# A two-helix minibinder on a Wallemia UBC domain, residue by residue

## The target and its site

The target is a UBC core domain-containing protein from the fungus Wallemia. The UBC fold is best known from ubiquitin-conjugating enzymes.

Target sequence: MAVVLSNSTCTSPPINQMATPAARKRLMKENIAMEDQPPPFGFARPDERDILKWHYVLRGPPDSDYTGGEYHGTLSFPAQYPFKPPEIKMITPSGRFQVNTSICTTFSSFHPASWNPAWSVASILTGLLSFFLDDEIGTGGIHSTRSERLLMASKSRSVNRQNKQFAEVFSDLIEPHASPSLDEILDKAAPHPLVPPSPSPAHPTLTHHSPSNPQRSLWDKWRWALLLLLAVVISRISHH

The binder is a 72-residue minibinder: two helices joined by a run of aspartates.

Starting binder sequence: PPSPSDEEFERSMRSIFRQMVSLLPQIASLADDDDDDDDDDDDALARRQKLFQVMPLLQLYLKIQRQHQRRR

The predicted pose of the binder on its target:
């Protein structure tokens, strides 16, 4: 059946996907986590009218070609989240990505073949920022000079405040005297407490024997590798 | 002498590092039983999510450090 409108398009109509109960539960928990402890240089919120559509903001880190920039985009979650990844777009011109164009395989450079349902929105933003800083031109990337990227970074804050959706979603964070402000969240030196290690109840060590040998999954070995890697990072920082 | 951008860089690196370190209690508790966990346990998912945050944070740390070195 043809739809007769003055603005008809050849594409399928937008599917108004309803979040499954599982996706809604997961995304509501991730919203609470994001508001409580956002990742470095990143923040995101769902649209008030659609839990499946989120708006994110990334801060260009110091010493990068994007330093000081504020980069707004969208995460469009499928109804099958977290078993399928979101579509990611960047709206703010950056010189890195074509605006409003799907950024494909952003997570492949970190998770090299498949989406992992254990990824959170915070992890997606951290991975996206890492991909943003890469030199490689991939799907959705564009060529630009360092001067062009720095110029776009200098204009990005103003561009975002002229965007109606950005202004609606983040209104409480960009108003005068906001506490916290969006800048404080993104530049997180210590604007709100990193939760000082709450005294988790000292778990009395129940000395129940695990029946299994260290024939644990490959994941257990990865856990040890991550701890060793973190120890190396700590050592390098303390050395100065 | 340290420049203002060097201070900003150091704050950024400390912030990323603190977030990675805050995940250590979750990593230390991974020796907890993983068999009982799967029936209905949102807490198990939350622990897995925190563990999967460490590698992206480390990758970001190293990339920002590389950007700083390129500036020098």
């Amino acid at each position: 059946m043809a739809v007769v409108l003055s603005n008809s398009t050849c594409t399928s109509p937008p599917i108004n996907q309803m979040a499954t109960p599982a996706a809604r539960k997961r995304l509501m928990k991730e919203n609470i986590a994001m508001e409580d402890q956002p990742p470095p240089f990143g923040f995101a919120r769902p649209d008030e009218r659609d839990i499946l559509k989120w708006h994110y903001v990334l801060r260009g880190p110091p010493d990068s070609d994007y330093t000081g920039g504020e980069y707004h985009g969208t995460l469009s979650f499928p109804a099958q989240y977290p078993f399928k990844p979101p579509e990611i777009k960047m709206i703010t011109p950056s010189g890195r990505f074509q605006v409003n164009t799907s950024i494909c395989t952003t997570f492949s450079s970190f998770h090299p073949a498949s989406w992992n349902p254990a990824w959170s929105v915070a992890s997606i933003l951290t991975g996206l920022l890492s991909f943003f800083l890469d030199d490689e031109i991939g799907t959705g990337g564009i060529h630009s000079t360092r001067s062009e990227r720095l110029l776009m970074a200098s204009k990005s804050r103003s561009v975002n405040r002229q965007n109606k959706q950005f202004a609606e979603v983040f209104s409480d964070l960009i108003e005068p005297h906001a506490s916290p402000s969006l800048d404080e969240i993104l530049d997180k030196a210590a604007p709100h407490p990193l939760v000082p290690p709450s005294p988790s109840p000292a778990h009395p060590t129940l000395t129940h024997h695990s029946p299994s040998n260290p024939q644990r999954s490959l994941w257990d070995k990865w856990r040890w590798a991550l701890l060793l890697l973190l120890a190396v990072v700590i050592s390098r920082i303390s050395h100065h | 002498p340290p420049s203002p951008s060097d201070e900003e860089f150091e704050r950024s690196m400390r912030s990323i590092f603190r977030q990675m370190v805050s995940l250590l209690p979750q990593i230390a508790s991974l020796a907890d039983d993983d068999d009982d966990d799967d029936d209905d346990d949102d807490d198990a998912l939350a622990r897995r999510q925190k563990l999967f945050q460490v590698m992206p944070l480390l990758q970001l740390y190293l990339k920002i450090q590389r950007q700083h070195q390129r500036r020098r």

The site on the target is a patchwork. One part is a proline-rich loop, Q37 to F41, and next to it a second loop runs from P61 to D65. The target's N116 to S120 stretch leads into a helix that carries A122, S123, T126, L129 and L133. Around the edges sit the target's R26, K29 and E30 on another helix, and K188 and A189 on a late loop. So the surface offers greasy patches, exposed backbone and charges of both signs.

In the starting model, helix 1 of the binder lies along the proline-rich loop: I16 packs against the target's P40 and F41, and S12 against F41 and P62. Helix 2 covers the target's 116–133 region, with F52 on N116 and A118, L60 on T126 and L129, and K63 in a salt bridge with D134.

Both the structures and the shifts in binding described here are computed, not measured. Each step below is compared with the parent sequence, meaning the best design so far.

## The outer turns of both helices

The first step is L51S, on helix 2. The binder's L51 has no steady contact with the target. The change is predicted to leave binding about where it was, so the parent sequence stays. S51 has no steady target contact either, which probably explains why losing a greasy side chain costs so little here. The model also places the binder's E10 near the target's D220, two like charges.

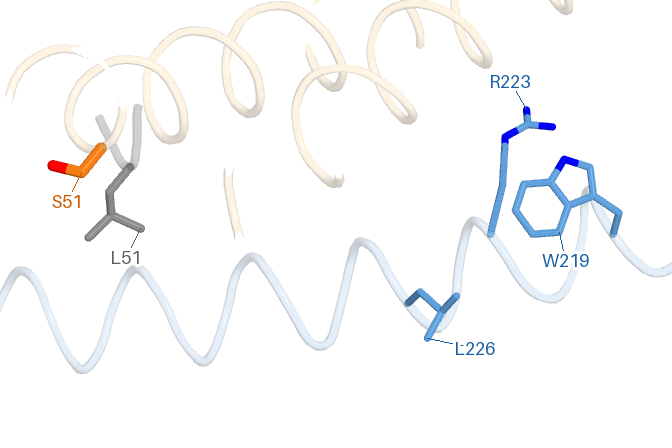
L51S on the binder, old side chain gray and new one orange, with the target's W219, R223 and L226 in blue. In every panel, a dashed line is a polar contact in that particular model; the text goes by what most predictions agree on, which may be fewer bonds.

Next comes a triple change, F9L/Q67M/R71Q. In the parent sequence, F9 on helix 1 only grazes the target's P62 and D63, while Q67 and R71, near the end of helix 2, pack on S64 and D63 respectively. The combination underperforms in silico and is dropped. Locally the new contacts look reasonable: L9 packs on P62, M67 reaches S64 and L133, and Q71 hydrogen-bonds to the backbone of D63. But the binder shifts its pose. I16 loses F41, M20 loses L230, and the binder's D6 and E8 end up near the target's D63 and D187, acid facing acid. That crowding of negative charge may contribute, though three changes made together can't be told apart.

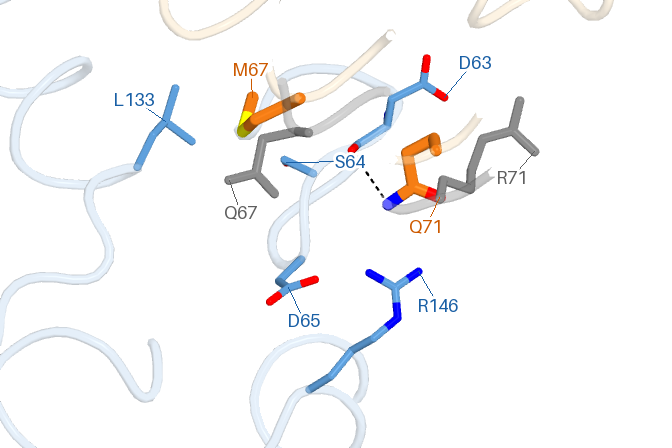
R71Q and Q67M on the binder, with the target's D63, S64, D65, L133 and R146.

E8R, on helix 1, reverses a charge. The old E8 packs on the target's P62. Predicted binding is essentially unchanged, and the parent sequence is kept. R8 makes only light contact with P62, a neutral residue that gives the new positive charge nothing to pair with, which may be why the swap matters little. Elsewhere the binder's S5 gains a hydrogen bond to D63 and Q65 packs on W224, while E10 again sits near D220.

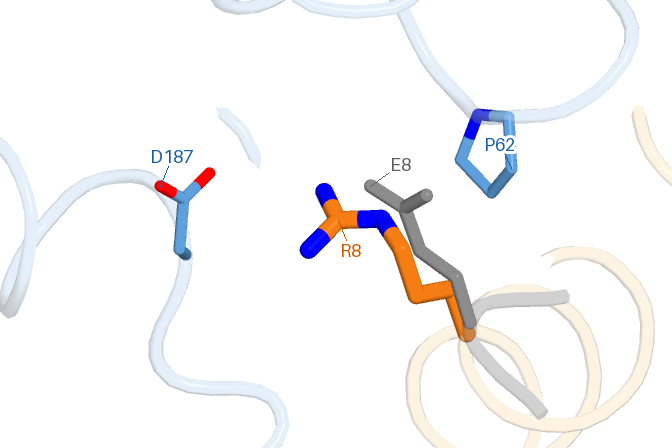
E8R on the binder, with the target's P62 and D187.

R71Q is now tried alone. As before, R71 packs on the target's D63. The model sees no real difference in binding, so the change isn't carried forward. Q71 still packs on D63, and it hydrogen-bonds to that residue's backbone and to R146. The likely reason for the tie is that glutamine, though uncharged, is still polar enough to hold this spot. It also tells us that R71Q by itself does not account for the triple change's predicted loss.

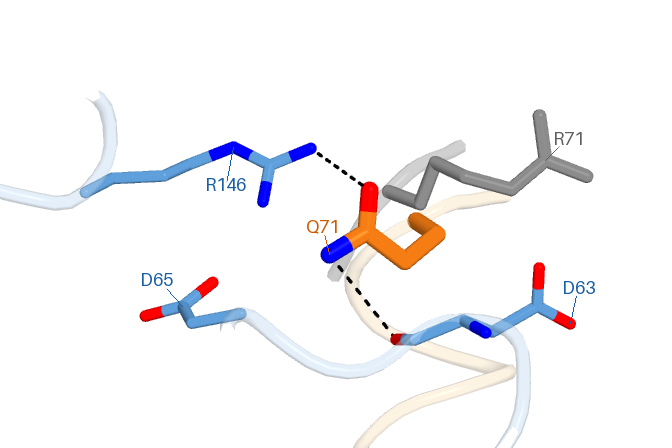
R71Q on the binder, with the target's D63, D65 and R146.

## The proline-rich loop and the helix beside W119

This step combines Q19Y/D43A/L45F. Q19, on helix 1, hydrogen-bonds to the backbone of the target's P38 and packs on P40. D43, at the start of helix 2, has no steady target contact, and L45 packs on R26. Together the three changes are predicted to strengthen binding, and they become part of the parent sequence. Y19 now packs along Q37, P38, P39 and P40, F45 stays on R26, and A43 still touches nothing steadily. The binder's S22 gains a hydrogen bond to Q37 and K63 gains one to S130, while M20 loses L230. A flat aromatic ring generally suits a proline-rich surface, so Y19 is a plausible contributor, but no step separates it from the other two.

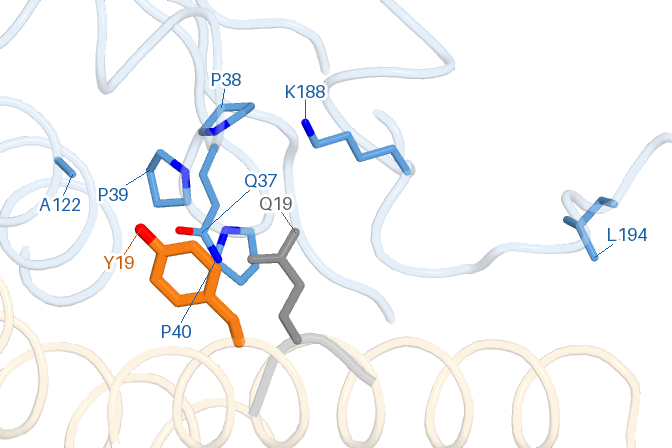
Q19Y on the binder, with the target's Q37, P38, P39, P40, A122, K188 and L194.

P56N is a single change in the middle of helix 2. The old P56 packs on the target's W119 and T126. The new sequence outperforms its parent in silico and replaces it. N56 keeps both of those contacts and adds a hydrogen bond to the backbone of S123. That is the likely source of the gain, since proline's side chain has no polar group to offer. Nearby, the binder's F52 picks up W119, F45 picks up P117, and Y19 hydrogen-bonds to the backbone of Q37. The price is D42's salt bridge with K29 and K63's hydrogen bond to the side chain of S130.

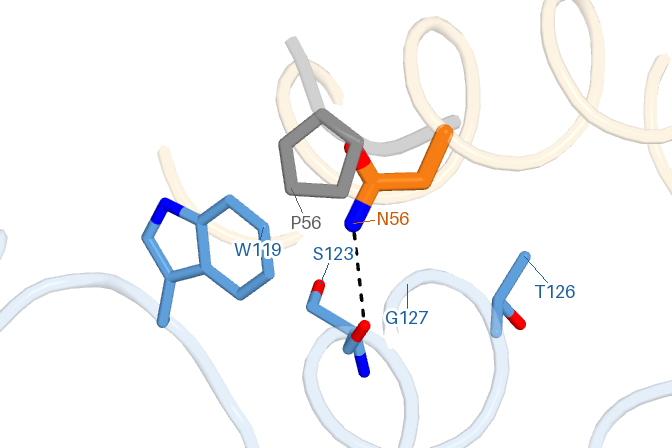
P56N on the binder, with the target's W119, S123, T126 and G127.

## Helix 1 by K188, and the far side of helix 2

S15M swaps a small polar residue on helix 1 for a long greasy one. S15 hydrogen-bonds to the backbone of the target's K188 and packs on A189. The prediction is a tie, and S15 stays. M15 gives up the hydrogen bond and spreads over P40, F41, D187 and K188. Most likely the extra greasy contact roughly pays for the lost polar one.

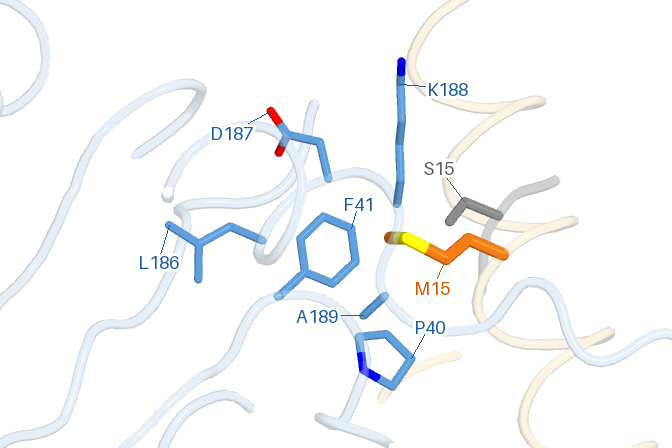
S15M on the binder, with the target's P40, F41, L186, D187, K188 and A189.

R66E reverses a charge on helix 2, at a residue with no steady target contact. Binding is again predicted to be about the same, and the parent sequence stands. E66 has no target contact either, which fits the small effect. The model does lose the hydrogen bond from the binder's K63 to the backbone of S130, without a clear penalty.

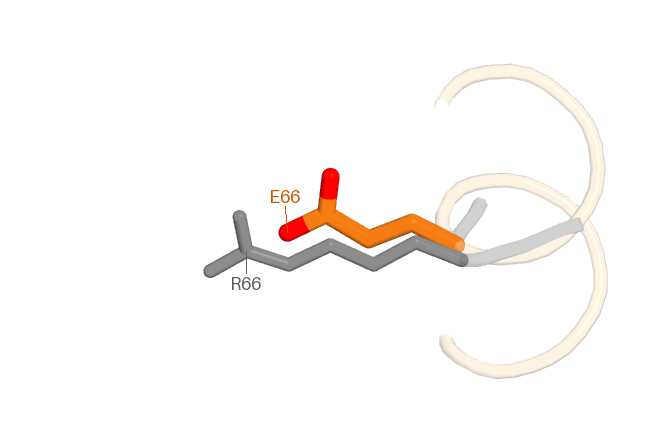
R66E on the binder, with the old binder laid onto the new pose and no target residue close enough to be drawn.

S15M returns alongside two partners, as S15M/S22R/H68Y. S15 has the contacts just described, S22 hydrogen-bonds to the target's Q37, and H68 on helix 2 both hydrogen-bonds to D63 and packs on it. Despite touching three contact positions, the set shows no clear predicted gain or loss and is not adopted. M15 covers the same four residues as before, R22 packs on Q37, and Y68 only brushes D63. The added greasy contact at M15 may offset the lost hydrogen bonds, but the set can't show which change does what.

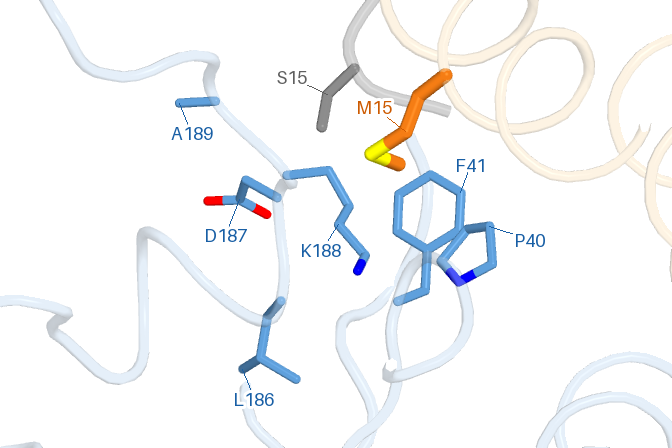
S15M on the binder, with the target's P40, F41, L186, D187, K188 and A189.

The next set, S15M/S22R/R66E, keeps the first two changes and replaces the third. The old S15 and S22 hold K188 and Q37 through hydrogen bonds, and R66 touches nothing steadily. Once more the computed result is level with the parent sequence, which remains. M15 now reaches A189 as well, R22 has only a faint contact with Q37, and E66 is still free of the target. K63 loses its hydrogen bond to the backbone of S130, as it does with R66E alone. The broad contact of M15 is again the likeliest counterweight.

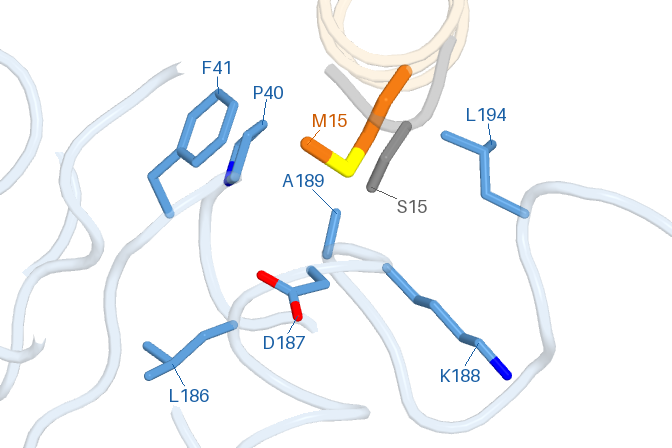
S15M on the binder, with the target's P40, F41, L186, D187, K188, A189 and L194.

## The ends of helix 1

A31E puts an acid at the far end of helix 1, where A31 has no steady target contact. Predicted binding doesn't move appreciably, and A31 is retained. E31 doesn't meet the target either, so the added charge probably has little there to act on.

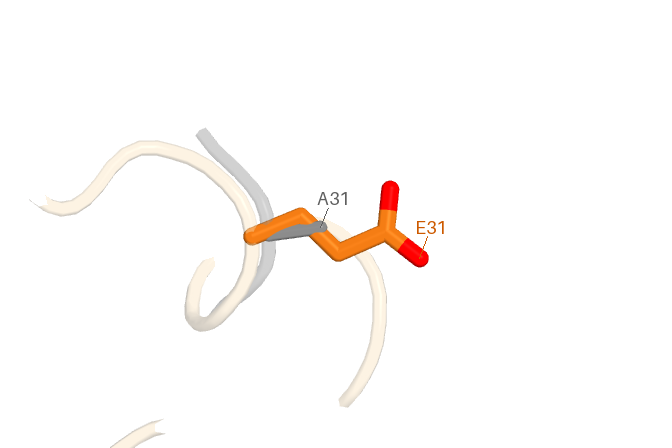
A31E on the binder, with the old binder laid onto the new pose and no target residue close enough to be drawn.

P2R is at the other end, in the loose stretch before helix 1. P2 has no steady contact with the target. This one also comes out even, and the parent sequence carries on. R2 makes no steady contact, although the binder's R11 now packs on the target's A189. Distance from the target is the simplest explanation for the flat result.

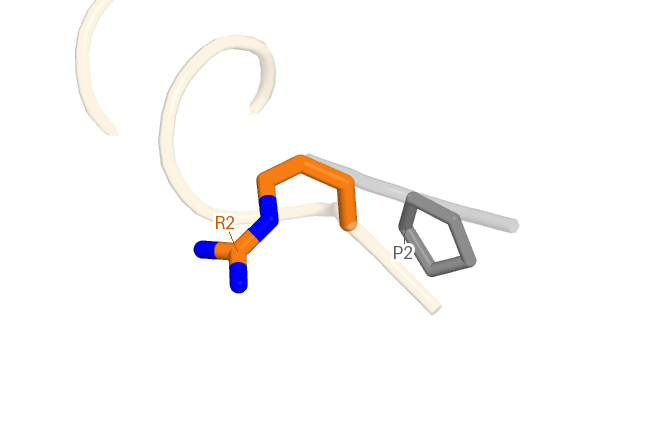
P2R on the binder, with no target residue close enough to be drawn.

## Helix 2 over R26 and A118

D42T/Q49M/R66A changes three positions on helix 2. In the current parent sequence D42 barely meets the target's K29, Q49 packs on A118, and R66 has no steady contact. The computed binding stays about the same, so none of the three is kept. M49 covers more of the target, packing on R26, A118 and S120, while T42 and A66 touch nothing steadily. Against that, the binder's Q53 loses its hydrogen bonds to the side chain and backbone of S123. Broader packing and lost polar contacts may cancel out.

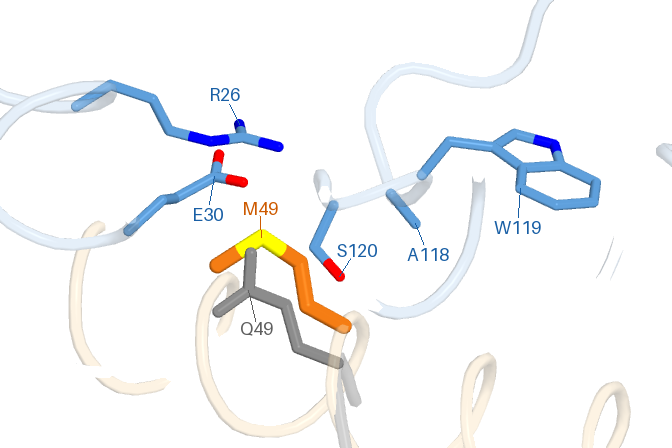
Q49M on the binder, with the target's R26, E30, A118, W119 and S120.

Position 49 changes again in Q26E/Q49H/L58S. Q26, on helix 1, lightly touches the target's Q37, Q49 packs on A118, and L58 on helix 2 has no steady target contact. This set is predicted to weaken binding and is set aside. H49 looks well placed on paper, with hydrogen bonds to R26 and to the backbone of A118, and E26 touches Q37 about as lightly as Q26 did. S58 still has no target contact. However, the pose shifts: F45 lets go of P117 and A118, and S15 loses A189. The lost packing may matter more than the new hydrogen bonds, but the set doesn't show which change is responsible.

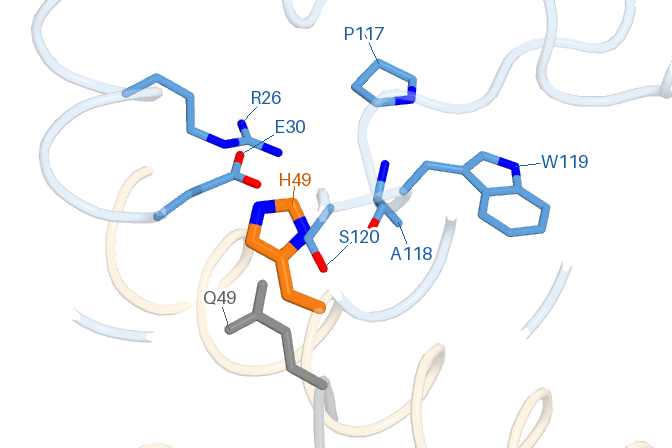
Q49H on the binder, with the target's R26, E30, P117, A118, W119 and S120.

## Positions 51 and 9 again

L51F enlarges the side chain that the first step shrank. L51 still has no steady target contact. The model predicts no meaningful change, and leucine stays. F51 doesn't engage the target steadily either. Serine and phenylalanine differ greatly in size and greasiness, so the shared result suggests that this position has little direct say in binding.

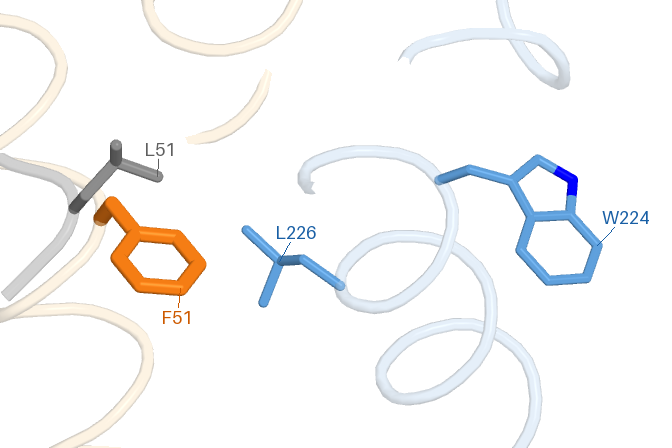
L51F on the binder, with the target's W224 and L226.

F9Y adds a hydroxyl to the ring on helix 1 that grazes the target's P62 and D63. The two versions are predicted to bind about equally well, so F9 remains. Y9 grazes the same two residues and gains no hydrogen bond, which is probably why nothing moves.

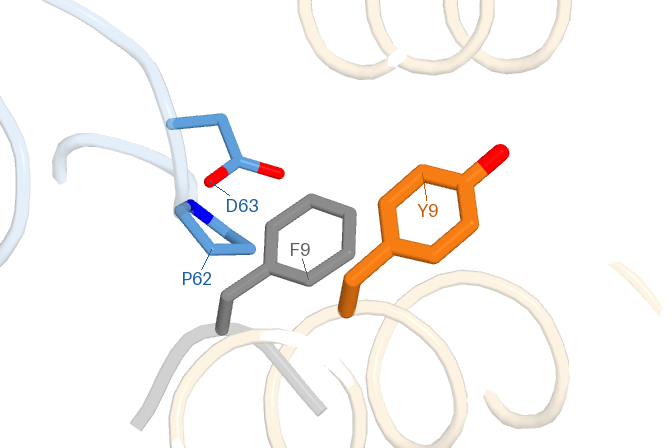
F9Y on the binder, with the target's P62 and D63.

## The final design

The best design overall is the starting binder with Q19Y/D43A/L45F/P56N, and it is predicted to bind more tightly than the start.

Final binder sequence: PPSPSDEEFERSMRSIFRYMVSLLPQIASLADDDDDDDDDDDAAFARRQKLFQVMNLLQLYLKIQRQHQRRR

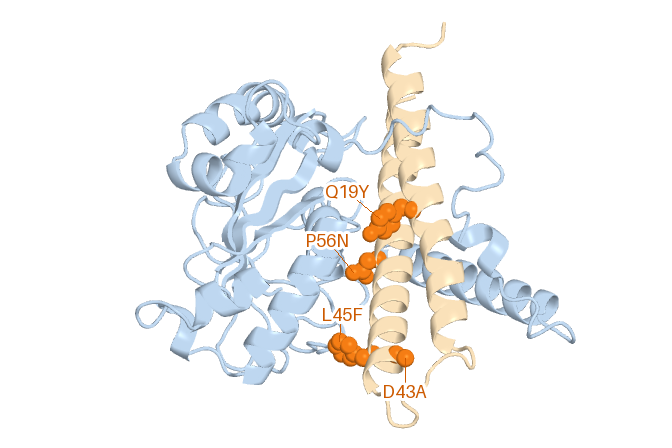
The whole final complex, target pale blue and binder pale orange, with the side chains that differ from the start as orange spheres.

## What this target wants from a binder

Along the target's Q37–F41 loop, the predictions favor greasy and aromatic side chains from helix 1. I16 packs on P40 and F41, and Y19 covers Q37 to P40, though Y19's share of the gain can't be separated from D43A and L45F. Position 15 accepts either a small polar residue that bonds to the backbone of K188 or a methionine that packs more widely.

The clearest single lesson is at position 56. Over the target's W119, S123 and T126, a compact polar side chain that can reach the backbone of S123 is predicted to do better than proline. Around it, the modelled interface relies on F45, F52, L57 and L60 for packing, on Q53 for hydrogen bonds to S123 and T126, and on K63 for its salt bridge with D134. Of these, only position 45 is ever varied, so the rest is read from contacts rather than tested.

Near the target's D63 and D65, position 71 works as arginine or glutamine, which suggests that a polar side chain is enough. Keep extra acids away from the target's D63, D187 and D220. Be wary, too, of sets of changes that shift the pose: both sets that do so here are predicted to bind more weakly, even though their new local contacts look good. Finally, positions 2, 31, 51 and 66 don't touch the target steadily, and changing them is not predicted to buy any affinity.